The target is a tRNA/rRNA methyltransferase domain of the SpoU type from Bacteria, a family that methylates RNA. The binder is a 68-residue minibinder. Everything said here about structure and binding was computed, and nothing was measured at the bench.

Target sequence: MKSKLYWSHFADDPIKEQAYQQLERLPLVIVAHDIRSLYNVGALFRTAEGVLLEKIWLTGYTGRPPRKEISKTALGAEEMIPWEHTQTVAALLAELKKAGRTIYGLEYSTGSMAMDQLVLKFPAALVVGNEVDGLPQEVLTACDQVIHLPMRGAKTSLNVAVAFGAASYEFLRQWQTC

Starting design: MKGLSLDEQRRVQFRPFIQPMADIAAANPDDEEIVEYARSTMYESIKVFLPNEDPAEVAEEFKDVLEQ

The predicted pose of the binder on its target:
Amino acid sequence: MKSKLYWSHFADDPIKEQAYQQLERLPLVIVAHDIRSLYNVGALFRTAEGVLLEKIWLTGYTGRPPRKEISKTALGAEEMIPWEHTQTVAALLAELKKAGRTIYGLEYSTGSMAMDQLVLKFPAALVVGNEVDGLPQEVLTACDQVIHLPMRGAKTSLNVAVAFGAASYEFLRQWQTC
Amino acid sequence: MKGLSLDEQRRVQFRPFIQPMADIAAANPDDEEIVEYARSTMYESIKVFLPNEDPAEVAEEFKDVLEQ
């Protein structure tokens, strides 16, 4: 059941909505693990809709729709991108890997690779983590590759929504040039 | 993207990163916390994508495009 905001994106036109539903999605799912800020959760939805990826998994204590803070930043994207919640991120990552996805963890850590130096494999999953603590070791161990964004300045960390945005659009860029 | 002017390249490359934050700010003009979140996130995004550019000038260039 879709809201008035959802339909406004299609000018209340079912033909436009059906055409949207038929678009080929970027073969990427996002796993947002223990995200603290509901504003960041909503921003993740906006970016996910922008690249038109397949699905968002909200894991651990990440808040989920409906929440007014999510709605304020997602602006309806939470109705446009499929999402699910699970408490158990490890079981999810195992399922995604069994389904043939290459699992990428987004974190600047020992052994991580600059994302622009990798040929990304599809279908993929991208795991983003807590704004303060990053990804726990059990998640990093489950990743096929840990990647980071190349940083030219002195800072080595970014807001998770910004990092997710940059990473998601690199996945899109590479997929479109295959 | 090859053969596009710099302005056209910026519109294609960065609209998806800028427009969500501009949309968020425009939808919540009286909510200072959300507007600051959106502006801060937009400027940080511009710094990531255009590290040699002034974020304020880039944001200003995209305002008219975002109304289309």

The starting design was modelled with two helices against the target. Helix 1 set P16 and F17 on the target's Y169 and P20 on its R46, which D23 also met in a salt bridge. Further along, I24 and A27 packed on L75. In the loop between the helices, N28 hydrogen-bonded to the backbone of K72 and D31 formed a salt bridge with K72. Helix 2 began at the target's Y39, with E33, I34 and Y37, and ran on to E44 and V48 over L158 and V162, then F49 on G165 and A166. N52, just beyond, hydrogen-bonded to R152. This design was the first reference.

## Step 1: position 52

The substitution was N to E at position 52, in the loop after helix 2, where N52 hydrogen-bonded to the target's R152. Once E52 was introduced, the binder was predicted to become neither tighter nor weaker, and the reference stayed. E52 formed a salt bridge with R152 in place of the hydrogen bond. The opposite charges suit each other, but one polar contact probably just replaced another at the interface's edge.

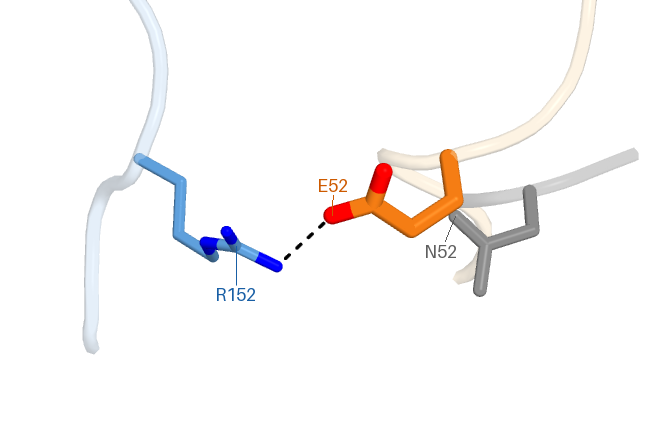
N to E at position 52, with the old side chain in gray, the new one in orange and the target's R152 in blue. Only one of the repeated predictions is pictured each time, with dashes for its possible hydrogen bonds; the text follows the consensus of the predictions, so the two can differ.

## Step 2: positions 16 and 45

Two substitutions came together: P to M at position 16 and S to I at position 45. P16, in helix 1, packed on the target's Y169; S45, in helix 2, only grazed V162. What the pair did to predicted binding was leave it as it was, so the reference was kept. M16 still lay on Y169 and I45 now packed on V162, while E44 lost its contact with L158. The gain and the loss may have offset each other.

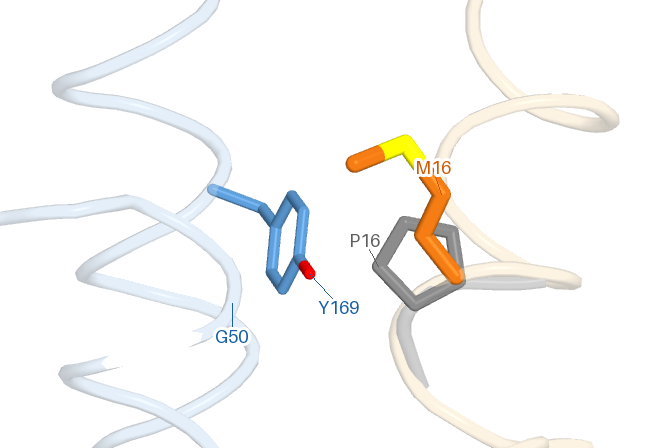
P to M at position 16, near G50 and Y169 of the target.

## Step 3: positions 24 and 44

Here I became L at position 24 and E became R at position 44. I24, in helix 1, packed on the target's T73 and L75. E44, in helix 2, packed on L158 and V162 and hydrogen-bonded to the backbone of N159. The double variant showed strongly reduced predicted binding, and the reference stood. The model gave no reliable placement, so there were no new contacts to compare. I to L is a mild change and E to R reverses a charge, which makes R44 the likelier culprit, though the two were never separated.

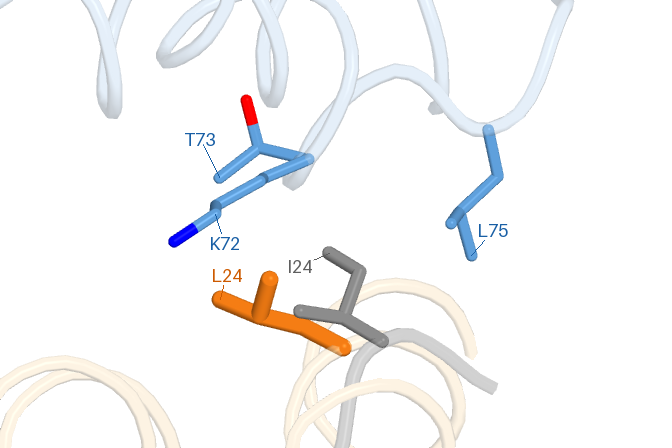
I to L at position 24, beside K72, T73 and L75 of the target.

## Step 4: positions 37 and 48

The substitutions were Y to H at position 37 and V to R at position 48, both in helix 2. Y37 packed on the target's Y39, A43 and T73 and hydrogen-bonded to N40 and to the backbone of Y39. V48 packed on L158 and V162. Once both were introduced, the binder was predicted to become much weaker, and the reference did not change. Again the pose could not be trusted. A charged arginine is a poor match for the greasy L158 and V162, which may be part of the reason, but H37 could share the blame.

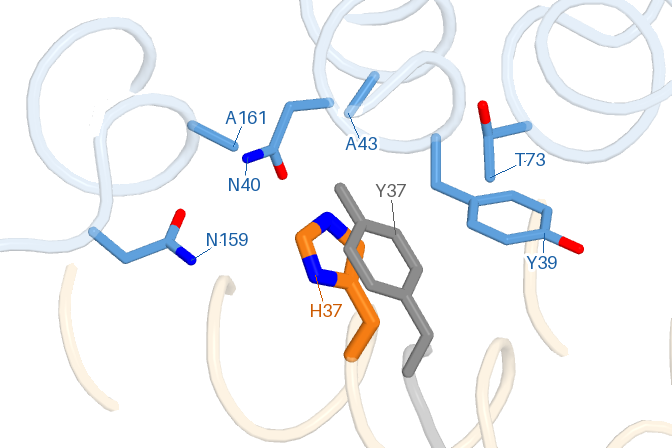
Y to H at position 37, with Y39, N40, A43, T73, N159 and A161 of the target.

## Step 5: positions 17 and 45

F to Q at position 17 was combined with S to W at position 45. F17 packed on the target's Y169 from helix 1, and S45 made only slight contact with V162. What this pair did to predicted binding was weaken it, and the reference was retained. No dependable pose came out. Q17 gave up an aromatic, greasy side chain next to Y169, a plausible cost, but the bulk of W45 cannot be ruled out.

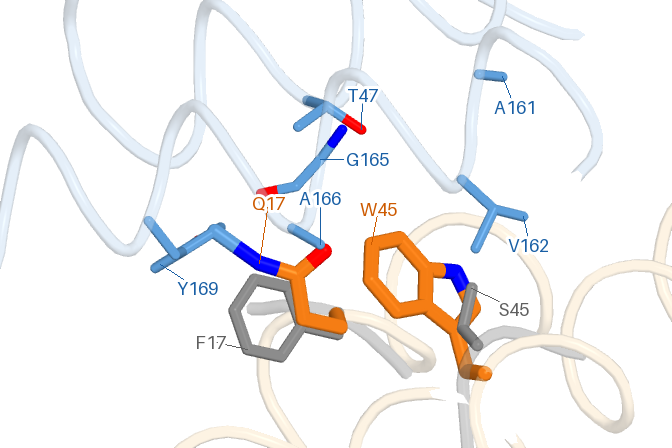
F to Q at position 17 and S to W at position 45, near T47, A161, V162, G165, A166 and Y169 of the target.

## Step 6: positions 23 and 34

D became H at position 23 and I became F at position 34. D23 held a salt bridge with the target's R46; I34, at the start of helix 2, packed on Y39 and K72. The double variant showed much reduced predicted binding, leaving the reference in place. The complex was not modelled with confidence, so the contacts cannot say which substitution did the harm. H23 lacks the negative charge that faced R46, and F34 is bulkier than isoleucine.

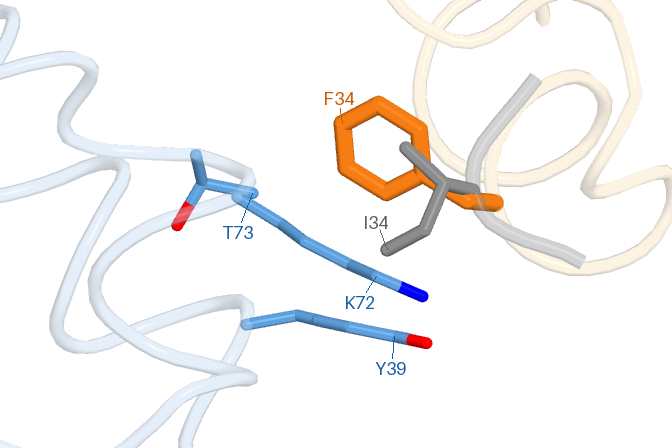
I to F at position 34, beside Y39, K72 and T73 of the target.

## Step 7: positions 28 and 37

N to L at position 28 came with Y to F at position 37. N28, in the loop between the helices, hydrogen-bonded to the backbone of the target's K72. Y37 had the same contacts with Y39, N40, A43 and T73 as in step 4. Once both were introduced, the binder was predicted to become weaker, and the reference held. No trustworthy pose was available. Both changes removed polar groups that had hydrogen-bonded to the target, a possible cause that cannot be assigned to either one.

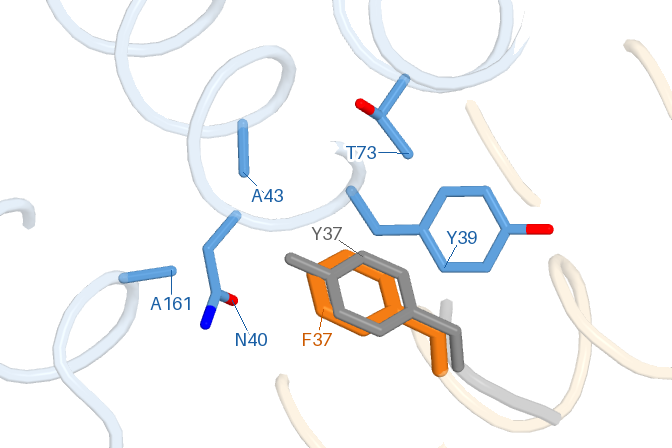
Y to F at position 37, with Y39, N40, A43, T73 and A161 of the target.

## Step 8: positions 16 and 34

The substitutions were P to I at position 16, where proline packed on the target's Y169, and I to W at position 34, where isoleucine packed on Y39 and K72. What they did to predicted binding was leave it about level, and the reference remained. I16 kept to Y169, while W34 moved to K72 and T73. L6 and Q9 gained contact with R173, and Q13 with the backbone of Y169, but D23 lost its salt bridge with R46, I24 its contact with T73 and A27 its contact with L75. Gains at one end of helix 1 seem to have paid for losses at the other.

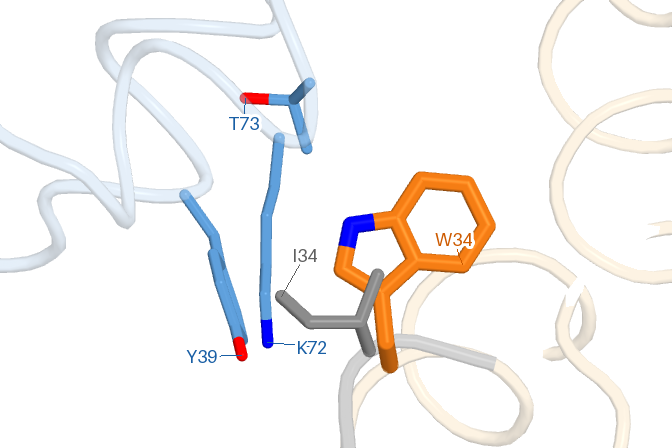
I to W at position 34, near Y39, K72 and T73 of the target.

## Step 9: positions 19 and 23

Q became Y at position 19, where the side chain had no lasting contact with the target, and D became S at position 23, which removed the partner of the target's R46. The double variant showed unchanged predicted binding, and the reference stayed. Y19 found no lasting contact either, S23 only brushed L75, and Y37 now packed on N40. The salt bridge with R46 was apparently worth little overall, perhaps because it sat exposed to water.

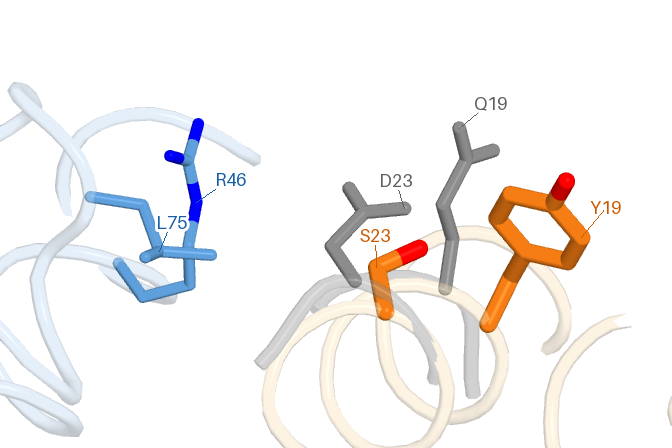
D to S at position 23 and Q to Y at position 19, with R46 and L75 of the target.

## Step 10: position 41

T to D at position 41 was a single substitution in helix 2, where T41 lightly touched the target's V162. Once D41 was introduced, the binder was predicted to become weaker, and the reference was kept. The model did not settle on a reliable pose. A negative charge facing a greasy valine is the likely problem.

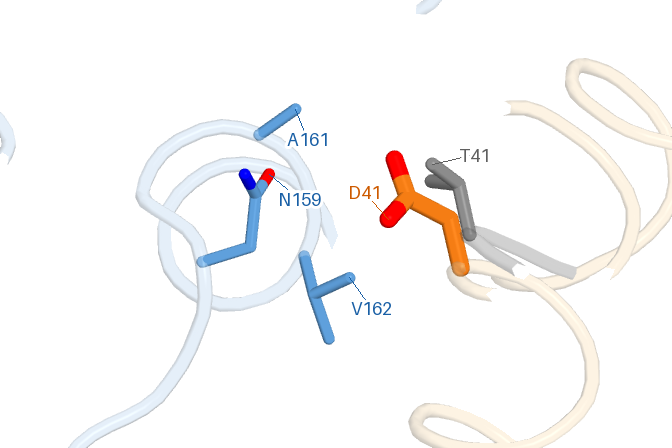
T to D at position 41, beside N159, A161 and V162 of the target.

## Step 11: position 27

A to E at position 27 was made alone, near the end of helix 1, where A27 packed on the target's L75. What it did to predicted binding was leave it as it was, and the reference did not move. E27 still packed on L75, probably through the carbon part of its longer side chain.

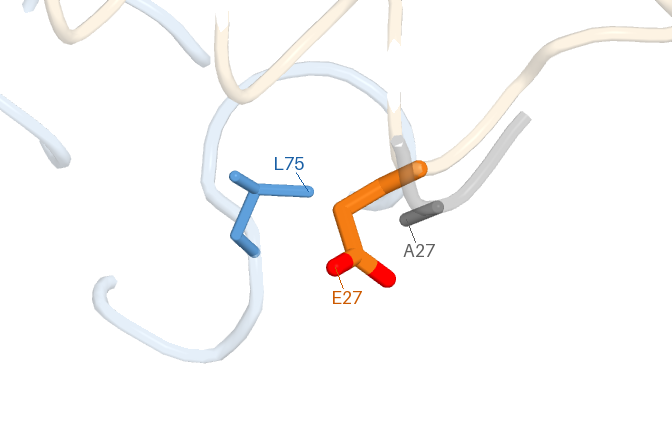
A to E at position 27, next to L75 of the target.

## Step 12: position 49

F to A at position 49, also alone, cut back a large aromatic in helix 2 that packed on the target's G165 and A166. The variant showed unchanged predicted binding, so the reference stayed. A49 kept no steady contact, and P20 lost R46 and N52 lost R152 as well. The contacts do not explain why so much could go at no predicted cost.

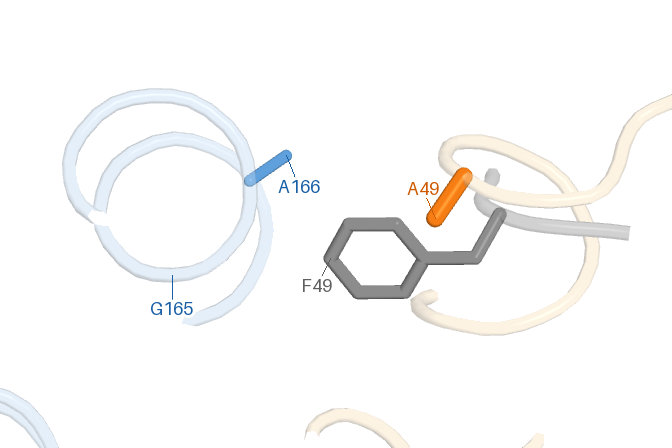
F to A at position 49, near G165 and A166 of the target.

## Step 13: positions 20 and 43

P became L at position 20, in helix 1, where proline packed on the target's R46. Y became H at position 43, in helix 2, where tyrosine had no steady contact. Once both were introduced, the binder was predicted to become tighter, and L20 and H43 were carried into a new reference. L20 packed on both R46 and Y169, Q13 gained a hydrogen bond to E170, and F17 reached V162. H43 touched nothing steadily. The longer, greasy leucine probably helped by covering more of the target, though H43 was not tested apart from it.

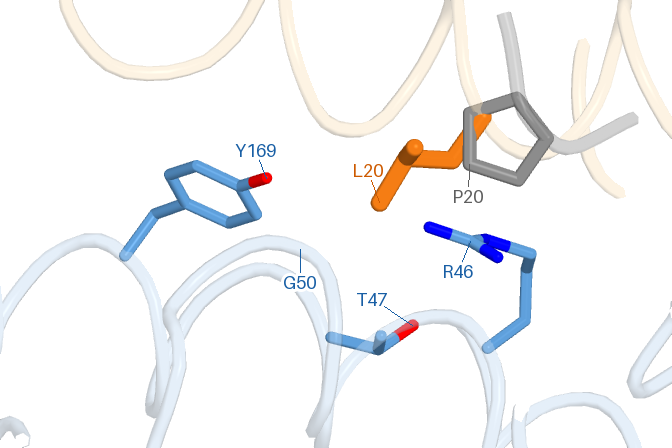
P to L at position 20, with R46, T47, G50 and Y169 of the target.

## Step 14: position 37

Y to L at position 37 was made alone on the new reference. Y37 packed on the target's Y39, N40, A43 and T73 and hydrogen-bonded to N40 and to the backbone of Y39. What L37 did to predicted binding was strengthen it by a wide margin, and it was carried forward. L37 kept only Y39. L6 and Q9 gained contact with R173, while Q13 lost E170, F17 lost V162 and E33 lost its hydrogen bond to Y39. The contact changes do not account for so large a gain.

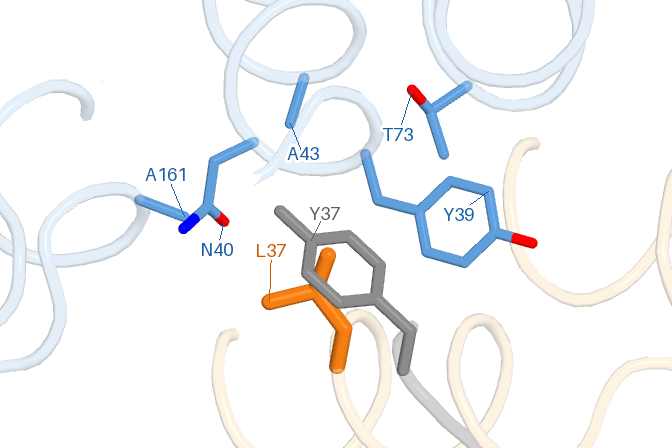
Y to L at position 37, near Y39, N40, A43, T73 and A161 of the target.

## Step 15: positions 13 and 16

Q to T at position 13 came with P to Q at position 16, both in helix 1. Q13 packed on the target's Y169 and R173 and hydrogen-bonded to the backbone of Y169; P16 hardly met Y169. The double variant showed improved predicted binding, and both substitutions joined the reference. T13 and Q16 each packed on Y169, and L20 added G50. M16 and I16 had also packed on Y169 without a gain, so that contact alone does not explain the result.

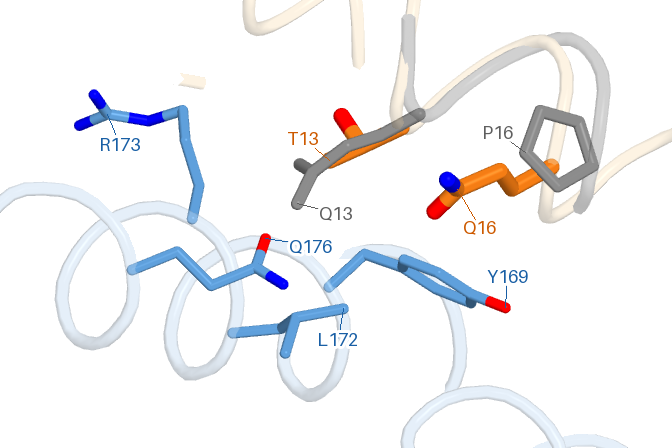
Q to T at position 13 and P to Q at position 16, beside Y169, L172, R173 and Q176 of the target.

## Where the design ended

The reference after step 15 was the best design overall, predicted to bind far better than the start. It carried T13, Q16, L20, L37 and H43.

Final design: MKGLSLDEQRRVTFRQFIQLMADIAAANPDDEEIVELARSTMHESIKVFLPNEDPAEVAEEFKDVLEQ

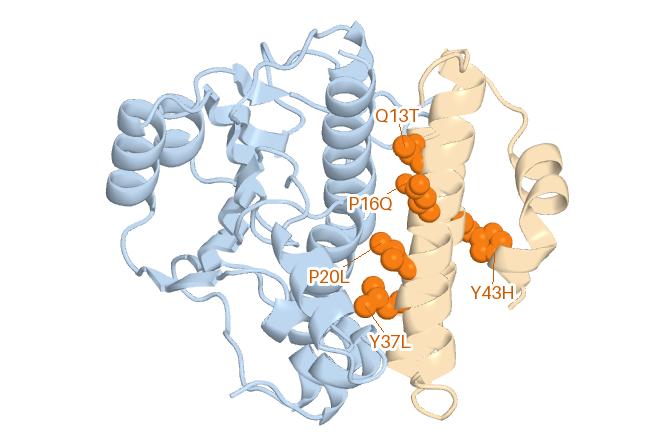
The whole final complex, with the target in pale blue, the binder in pale orange and the side chains that differ from the start as orange spheres.

## What this target wants from a binder

The predictions favor a greasy helix 1 laid along the target's Y169 and R46. L20 is the clearest case, though it arrived with H43, and F17 is best left aromatic, with the caution that its loss was tested only beside W45. Position 16 accepted several side chains, and glutamine came with a gain only alongside T13.

On helix 2, leucine at position 37 is strongly favored over tyrosine. Histidine and phenylalanine there appeared only in poor pairs, so their own effects are unknown. I34 suits Y39 and K72; tryptophan was tolerated there, while phenylalanine appeared only in a failed pair. Near A161, V162 and L158, the predictions favor small or greasy side chains such as T41 and V48. Aspartate at 41 was unfavorable by itself, and arginine at 44 or 48 is suspect.

Around K72, N28 and D31 offer fitting polar and negative partners, and are reasonable to keep. The edges are more forgiving: E52, E27 and A49 were each neutral alone, and losing D23's salt bridge with R46 carried no predicted cost in step 9.